A nanobody against a Paenibacillus sigma-70 factor

The surface this nanobody covered was built from helices, with nonpolar side chains lying beside a run of polar and charged ones. It belongs to the DNA-directed RNA polymerase sigma-70 factor of Paenibacillus, represented here by what may be a single domain. Every structure and binding outcome below was computed, and none was measured in an experiment.

Target sequence: MDEKEWTVHARHGDELAFNQLVSLHKRKLYSIAYSYLRNEADALEALQDSVCKAWLKKATLKDRDAFLPWITRILINGCIDELKRKQRVLPQSHAAYEGTHEMMSIYRMDLEIALARLKPKYRHVLTLKYYHDMTLPDIAKILDRPEGTIKTWLHQALKQVRKQINKGGEQYYGASGKLPASRN

Starting binder: EVQLVESGGGLVQPGGSLRLSCAASGFTSDILVLSWVRQAPGKGLEWVATILTFVPMTDYVDSVKGRFTISRDNAKKSLYLQMNSLRAEDTAVYYCAAAKSRIGRRNLYRDYRGQGTLVTVSS

Structure prediction before any mutation:
Amino acid sequence: MDEKEWTVHARHGDELAFNQLVSLHKRKLYSIAYSYLRNEADALEALQDSVCKAWLKKATLKDRDAFLPWITRILINGCIDELKRKQRVLPQSHAAYEGTHEMMSIYRMDLEIALARLKPKYRHVLTLKYYHDMTLPDIAKILDRPEGTIKTWLHQALKQVRKQINKGGEQYYGASGKLPASRN
Amino acid sequence: EVQLVESGGGLVQPGGSLRLSCAASGFTSDILVLSWVRQAPGKGLEWVATILTFVPMTDYVDSVKGRFTISRDNAKKSLYLQMNSLRAEDTAVYYCAAAKSRIGRRNLYRDYRGQGTLVTVSS
Repeated sequence: MDEKEWTVHARHGDELAFNQLVSLHKRKLYSIAYSYLRNEADALEALQDSVCKAWLKKATLKDRDAFLPWITRILINGCIDELKRKQRVLPQSHAAYEGTHEMMSIYRMDLEIALARLKPKYRHVLTLKYYHDMTLPDIAKILDRPEGTIKTWLHQALKQVRKQINKGGEQYYGASGKLPASRN
Repeated sequence: EVQLVESGGGLVQPGGSLRLSCAASGFTSDILVLSWVRQAPGKGLEWVATILTFVPMTDYVDSVKGRFTISRDNAKKSLYLQMNSLRAEDTAVYYCAAAKSRIGRRNLYRDYRGQGTLVTVSS
């Protein structure tokens, strides 16, 4: 069964078609939510909320346009809202307590630190492009921006990440000669 | 107007089973989230399980995973909670809740909630 045919039926309220589209993309959508929320229960809740919102908004899905970029935008907005709520509620000491999570590769942790320092728009573009292998046209649809803007944001984001990695994670107040907080 | 009526509570021994039911009347097509929440004596509300009405997606609080199963019957407009391997800490008033999608976070139980059914797990 063709995903484009399912999309047409789902737009018109066909529950079976909508269910098939969600099932087809559920693993990628979960992975995107997890990349933002870094918590399994929160990612599943965000996914469920987004599926509900998508169902209510199904008439806004144009013709045979791609289902995945459309629902991903809904998901990312939900994830951003959840992150904003956590920042207002989460104490500083709880973040330190969870800092004993297992040692992954040090190089992976350095990249994640660099991404966390980016403005949200740059972090979103890099995450969608490189962690989730999305095309620039799809990212443009997801973020509701012209493709040229996405290309510019990607370029600036990569430039900023390269700068941080090359300097070993130095910041405005960091000094040469000390062990850097990042890989170097 | 949505009305939710829970049933099936009662006294059960540890390790036993109960099946809770929730009958909905006035159910509208914009109700997309059905949940069970519970309140132990002297405690606040705790979310237990959620099921979506239009896709087969469920979620459970960690303390009941593998023991409880949420399900629904669209034809009968009914929500169920099968509770197995019950423990004393499962003692609570259990509420059926229904919501539109806009409150699908930690507050799934706020749009509509029934009066509850008491489950007591005791020797």

Numbering runs sequentially along each chain and follows no antibody scheme. CDR1, CDR2 and CDR3 are the binder's variable loops. Each variant was made from, and compared with, the best design so far, called the parent sequence. The starting binder could not be placed reliably on the target, so its contacts were unknown.

The first variant had leucine in place of the binder's Ser101, a CDR3 residue with no known partner. It was predicted to bind worse. Its position on the target was also uncertain, so no contact explained the result of exchanging a small polar side chain for a larger, greasy one.

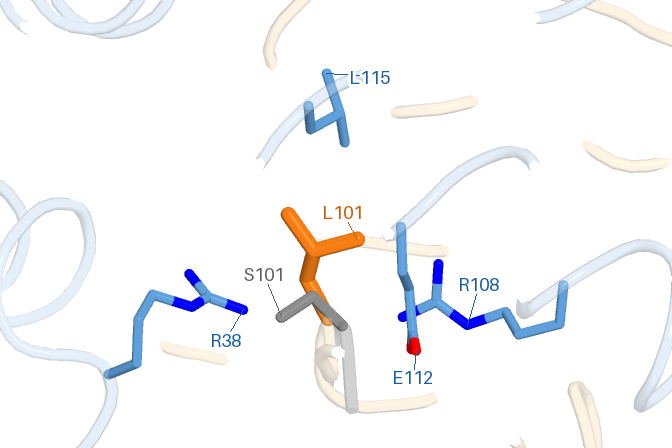
Leucine (orange) in place of binder Ser101 (gray), with target Arg38, Arg108, Glu112 and Leu115 (blue), the parent overlaid on the variant's pose. Throughout, dashed lines are the polar contacts of just the one model drawn; the description keeps to bonds found in a majority of the models.

Next came phenylalanine in place of Leu32 in CDR1, together with alanine in place of Ser101. Neither old residue had assignable contacts. The modelled interaction got weaker, and the binder's placement stayed unresolved. The effect of adding a ring could not be separated from that of removing a hydroxyl.

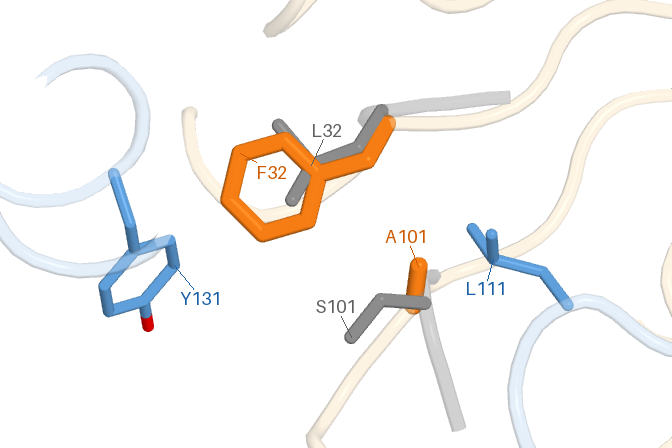
Phenylalanine and alanine in place of binder Leu32 and Ser101, with target Leu111 and Tyr131.

At the same positions, another variant carried methionine in place of Leu32 and arginine in place of Ser101. This pair was predicted to diminish binding. Both new side chains are long and flexible, and arginine adds positive charge, but without a dependable model of the complex the cause remained open.

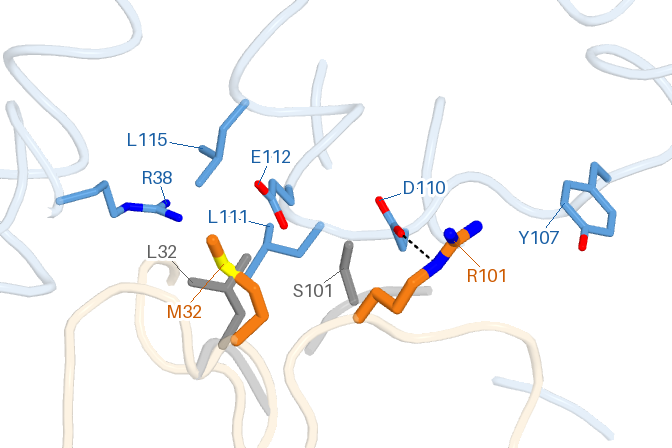
Methionine and arginine in place of binder Leu32 and Ser101, with target Arg38, Tyr107, Asp110, Leu111, Glu112 and Leu115.

Leucine in place of Thr50 in CDR2 was combined with methionine in place of Arg106 in CDR3, replacing polar residues whose partners were unknown. The combination was predicted to be harmful. The extra nonpolar surface did not settle the binder on any site, and neither edit could be blamed individually.

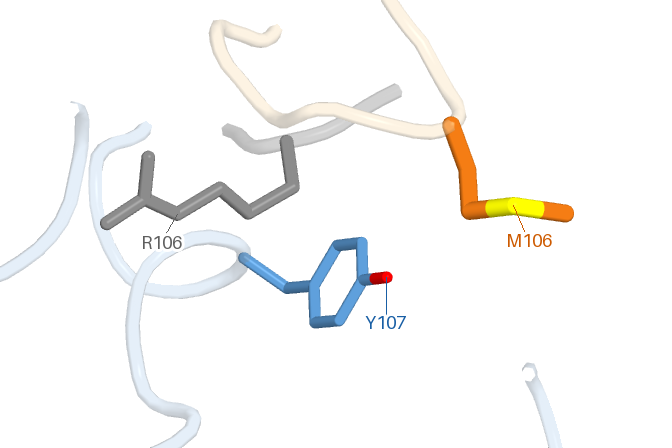
Methionine in place of binder Arg106, with target Tyr107.

Phenylalanine in place of Leu52 kept a CDR2 position hydrophobic while making it larger and aromatic. What the leucine touched was not yet known. The variant was predicted to bind worse. Side-chain shape may have mattered, although the placement was too doubtful to show how.

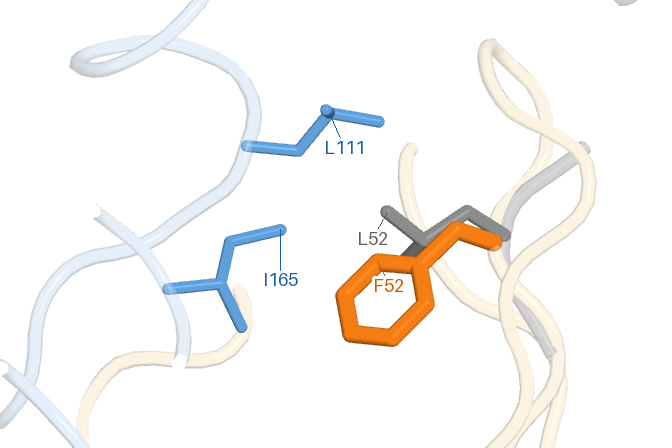
Phenylalanine in place of binder Leu52, with target Leu111 and Ile165.

Threonine in place of Met57 in CDR2 came with glycine in place of Ser101, shortening residues that had no established contacts. The modelled interaction weakened, again without a trustworthy arrangement of the chains. Threonine has less reach than methionine and glycine loosens a backbone, but either explanation was conjecture.

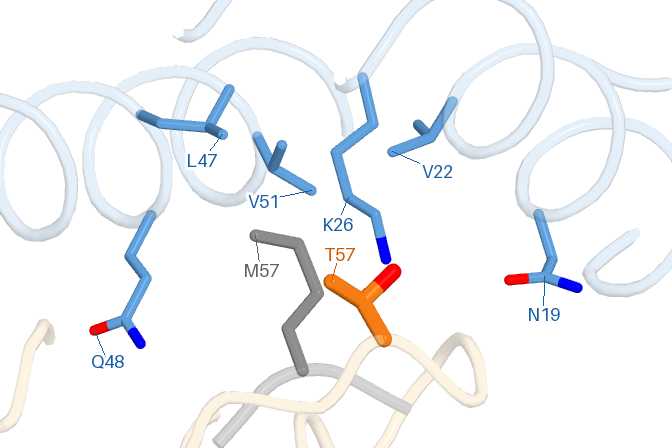
Threonine in place of binder Met57, with target Asn19, Val22, Lys26, Leu47, Gln48 and Val51.

Glutamate in place of Phe54 exchanged a CDR2 ring, its surroundings still undefined, for a negative charge. The edit was predicted to diminish binding. No reliable contacts emerged, though a carboxylate is generally costly to bury where an aromatic ring would sit comfortably.

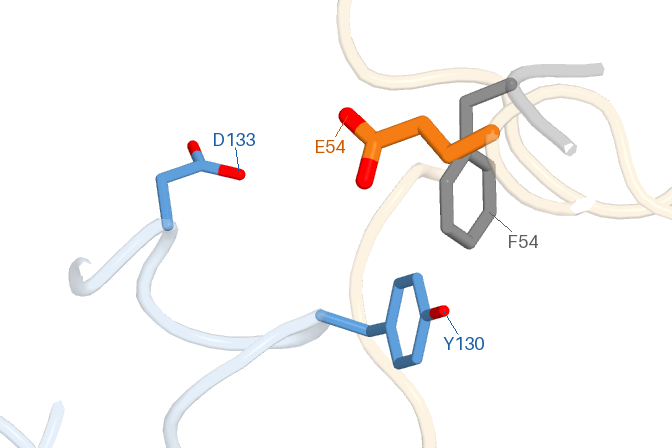
Glutamate in place of binder Phe54, with target Tyr130 and Asp133.

The next edit put arginine in place of Ile103, a CDR3 residue with no assignable partner. It was predicted to boost binding, and this variant became the parent sequence. The binder could now be placed on the helical surface, yet Arg103 itself held no consistent contact with the target. Direct contacts therefore did not explain the gain. Perhaps removing a branched hydrophobic side chain changed how the loop preferred to sit.

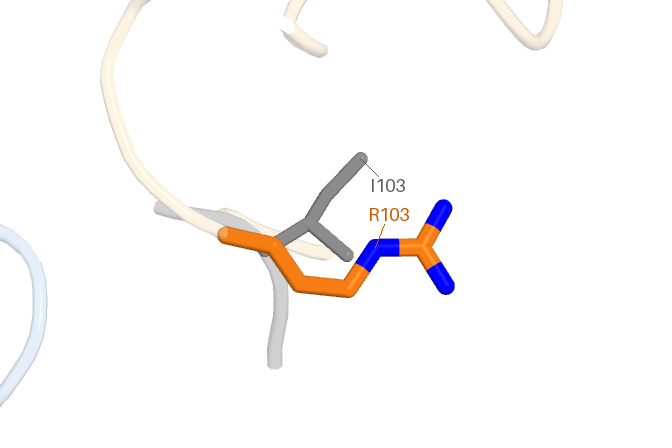
Arginine in place of binder Ile103, with no target residue near enough to draw.

On this parent, tyrosine went in place of Arg105 in CDR3. The arginine had hydrogen-bonded to the backbone of target Ala41 and rested against target Glu45, to which its own backbone also bonded. The variant was predicted to bind far worse and could no longer be placed with confidence. A bulky, rigid ring probably suited this polar spot poorly.

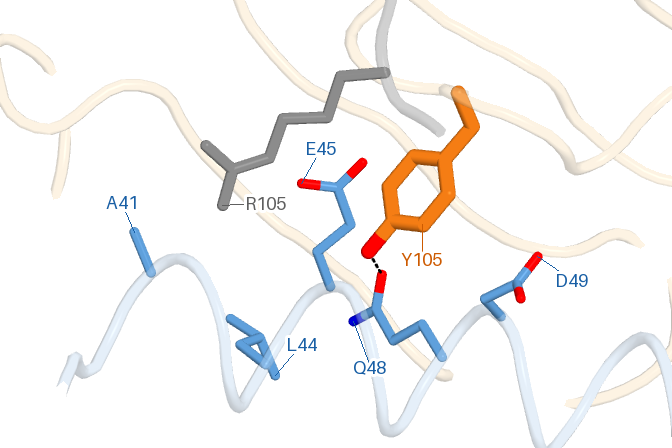
Tyrosine in place of binder Arg105, with target Ala41, Leu44, Glu45, Gln48 and Asp49.

Tryptophan in place of Phe54 was paired with histidine in place of Arg102 in CDR3. The phenylalanine had nestled among target Glu15, Phe18, Val51, Cys52 and Trp55. The arginine had lain along target Gln48, Asp49 and Cys52, with a hydrogen bond to Gln48 and a salt bridge to Asp49. The modelled interaction got much weaker, leaving no dependable pose. Tryptophan may have overfilled the space, or histidine may have fitted badly, but neither was tested alone.

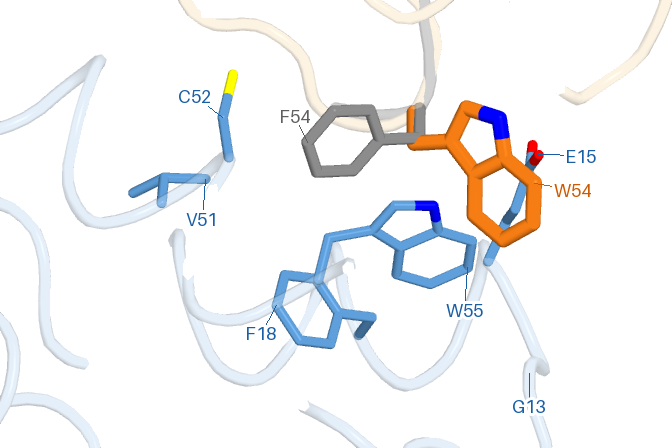
Tryptophan in place of binder Phe54, with target Gly13, Glu15, Phe18, Val51, Cys52 and Trp55.

Proline in place of Arg105 altered both the side chain that reached target Ala41 and the backbone that bonded to target Glu45. It was predicted to be very harmful, and the binder's position became uncertain. Proline has no backbone amide hydrogen to donate and restricts a loop's shape, so it plausibly broke the link to Glu45.

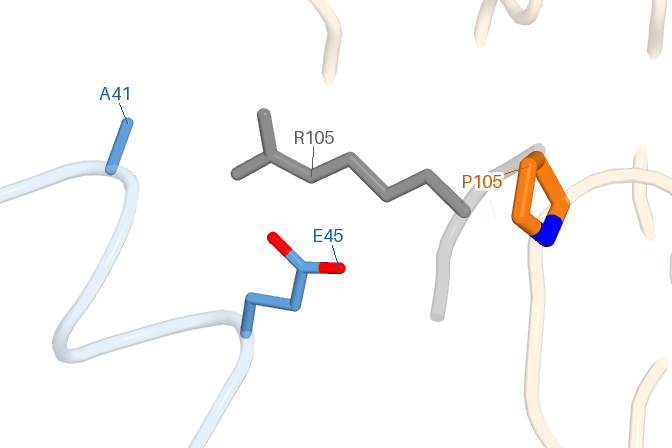
Proline in place of binder Arg105, with target Ala41 and Glu45.

Serine in place of Gly104 added a small side chain where CDR3 had only grazed target Glu45 and Asp49. The edit was predicted to diminish binding sharply, and no clear placement survived. Glycine can adopt backbone angles that other residues resist and can fit where there is little room. Either property could have made it important despite such light contact.

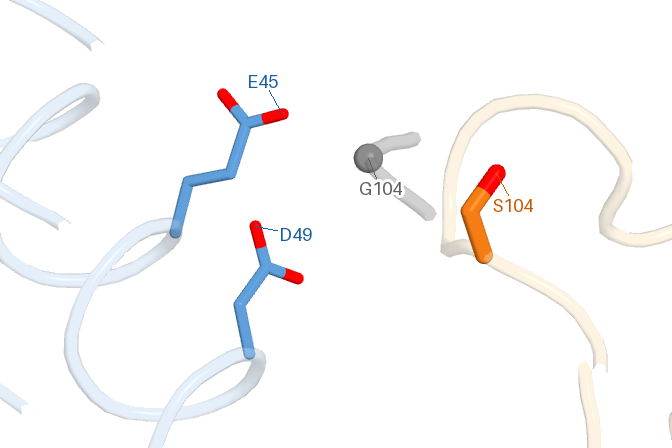
Serine in place of binder Gly104, with target Glu45 and Asp49.

Serine in place of Gly104 then appeared alongside phenylalanine in place of Met57, which had leaned on target Lys26, Leu47, Gln48 and Val51. This variant was predicted to bind worse than the parent sequence. Phe57 kept the methionine's partners and added target Val22, while binder Leu32 met target Cys52. However, Ser104 only brushed target Glu45, and binder Arg102 lost its salt bridge to Asp49 and its packing against Gln48 and Cys52. The setback was smaller than with serine alone, suggesting that the ring partly compensated, though its value with Gly104 retained went untested.

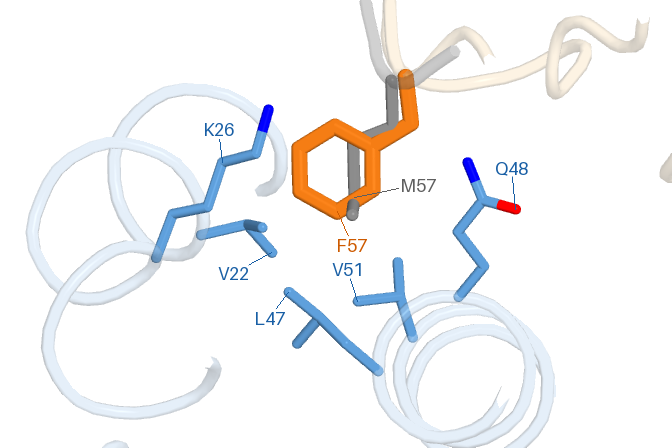
Phenylalanine in place of binder Met57, with target Val22, Lys26, Leu47, Gln48 and Val51.

Isoleucine in place of Val55 added one carbon to a CDR2 side chain that had touched target Asn19. The modelled interaction got stronger, and the edit joined Arg103 in the parent sequence. Ile55 reached target Val22 as well as Asn19, so better hydrophobic packing was a likely reason.

Contacts also shifted elsewhere. The binder's framework Lys65 formed a salt bridge with target Glu40, and its Arg105 settled against target Ala41. Meanwhile, binder Thr58 lost a backbone hydrogen bond to target Gln48, and binder Arg106 approached the like charge of target Arg85.

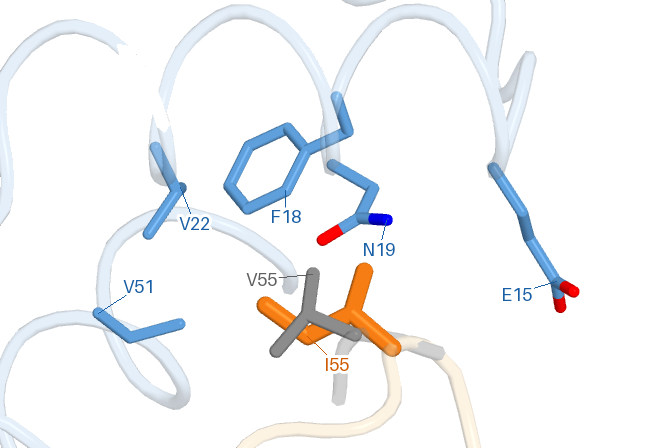
Isoleucine in place of binder Val55, with target Glu15, Phe18, Asn19, Val22 and Val51.

Another variant had alanine in place of Arg102 and asparagine in place of Arg105. In the current parent, Arg102 no longer had a stable partner. Arg105 still lay against target Ala41 and Glu45, hydrogen-bonded to both and formed a salt bridge with Glu45. The pair was predicted to be helpful, and both edits were carried forward.

Ala102 tucked against target Gln48 and Asp49, while Asn105 kept the backbone bond to Glu45 and hydrogen-bonded to Gln48. The backbones of binder Arg103 and Gly104 gained bonds to target Asp49 and Glu45, respectively, and binder Arg106 moved away from target Arg85 and against Ala41. Shorter side chains may have let the loop lie closer to the helix, outweighing the lost salt bridge. The credit belonged to the pair.

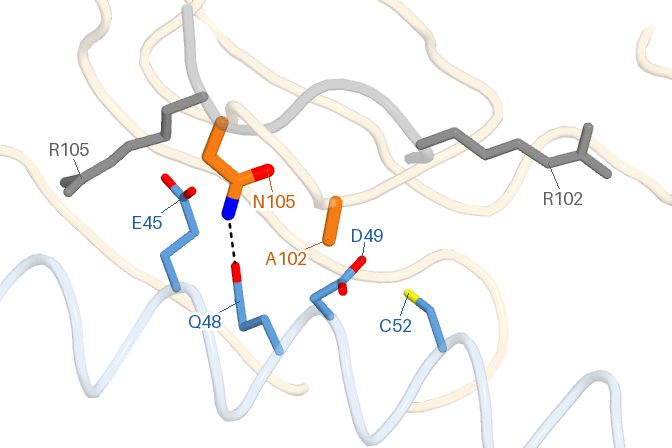
Alanine and asparagine in place of binder Arg102 and Arg105, with target Glu45, Gln48, Asp49 and Cys52.

Tyrosine in place of Asp59 in CDR2 was combined with glutamate in place of Arg103. The aspartate had touched target Leu44. The arginine had bonded through its backbone to target Asp49 while sitting near the target's positive Lys53 and Arg85. The variant was predicted to bind worse.

Tyr59 spread across target Lys26, Leu44 and Gln48, whereas Glu103 only skimmed Asp49. Binder Met57 gained contact with target Val22 and Lys26 but lost its packing and backbone bond at Gln48, which binder Ala102 also left. The larger ring may have displaced its neighbours from that glutamine.

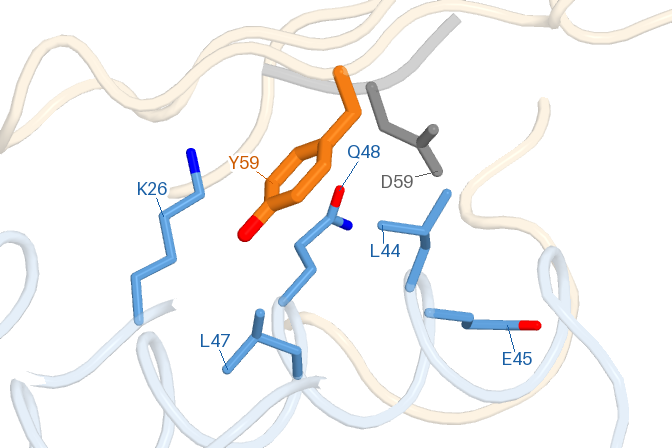
Tyrosine in place of binder Asp59, with target Lys26, Leu44, Glu45, Leu47 and Gln48.

Glutamate in place of Arg103 was also tried alone, reversing the charge near target Lys53 and Arg85 at the residue whose backbone bonded to Asp49. It was predicted to be harmless but no real improvement, so the parent sequence stayed. Glu103 made only glancing contact with target Asp49 and Arg85, and relief from repulsion may have offset the lost bond. This result pointed to tyrosine as the likely source of harm in the preceding pair.

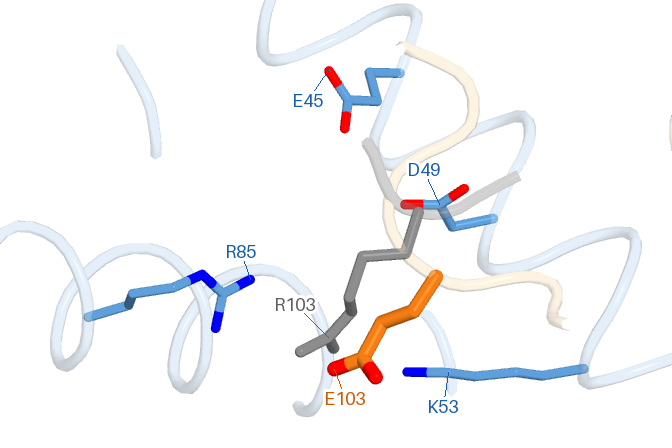
Glutamate in place of binder Arg103, with target Glu45, Asp49, Lys53 and Arg85.

The best design overall carried isoleucine in place of Val55, alanine in place of Arg102, arginine in place of Ile103 and asparagine in place of Arg105. It was predicted to bind far better than the start, with moderate confidence in the modelled interface.

Final binder: EVQLVESGGGLVQPGGSLRLSCAASGFTSDILVLSWVRQAPGKGLEWVATILTFIPMTDYVDSVKGRFTISRDNAKKSLYLQMNSLRAEDTAVYYCAAAKSARGNRNLYRDYRGQGTLVTVSS

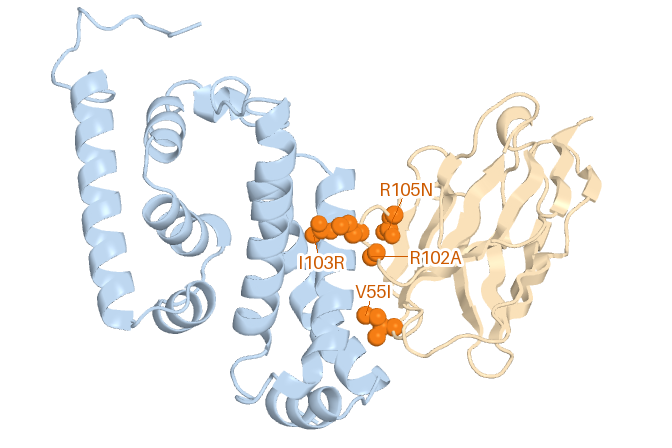
The whole final complex, with the target pale blue, the binder pale orange and side chains that differ from the start as orange spheres.

For this target, the predictions favor a binder that covers the nonpolar patch with well-fitted hydrophobic side chains. Binder Phe54 lay among target Phe18, Val51, Cys52 and Trp55, and isoleucine did better than valine at position 55, ending against target Phe18, Asn19 and Val22. Binder Leu32, Leu52 and Met57 extended that cover over target Leu47, Val51, Cys52 and Leu56, while binder Lys65 paired with target Glu40.

Along the target's Glu45, Gln48 and Asp49, the predictions favor a CDR3 that can hydrogen-bond through its backbone, with glycine at 104 and the compact pairing of Ala102 and Asn105. Position 103 did better with arginine than isoleucine and later accepted glutamate, so positive charge appeared unnecessary there. The choices to avoid are tyrosine or proline at 105, serine at 104, glutamate at 54 and probably tyrosine at 59. Phenylalanine at 52 and leucine at 101 were also disfavored, though only in a binder whose placement was uncertain.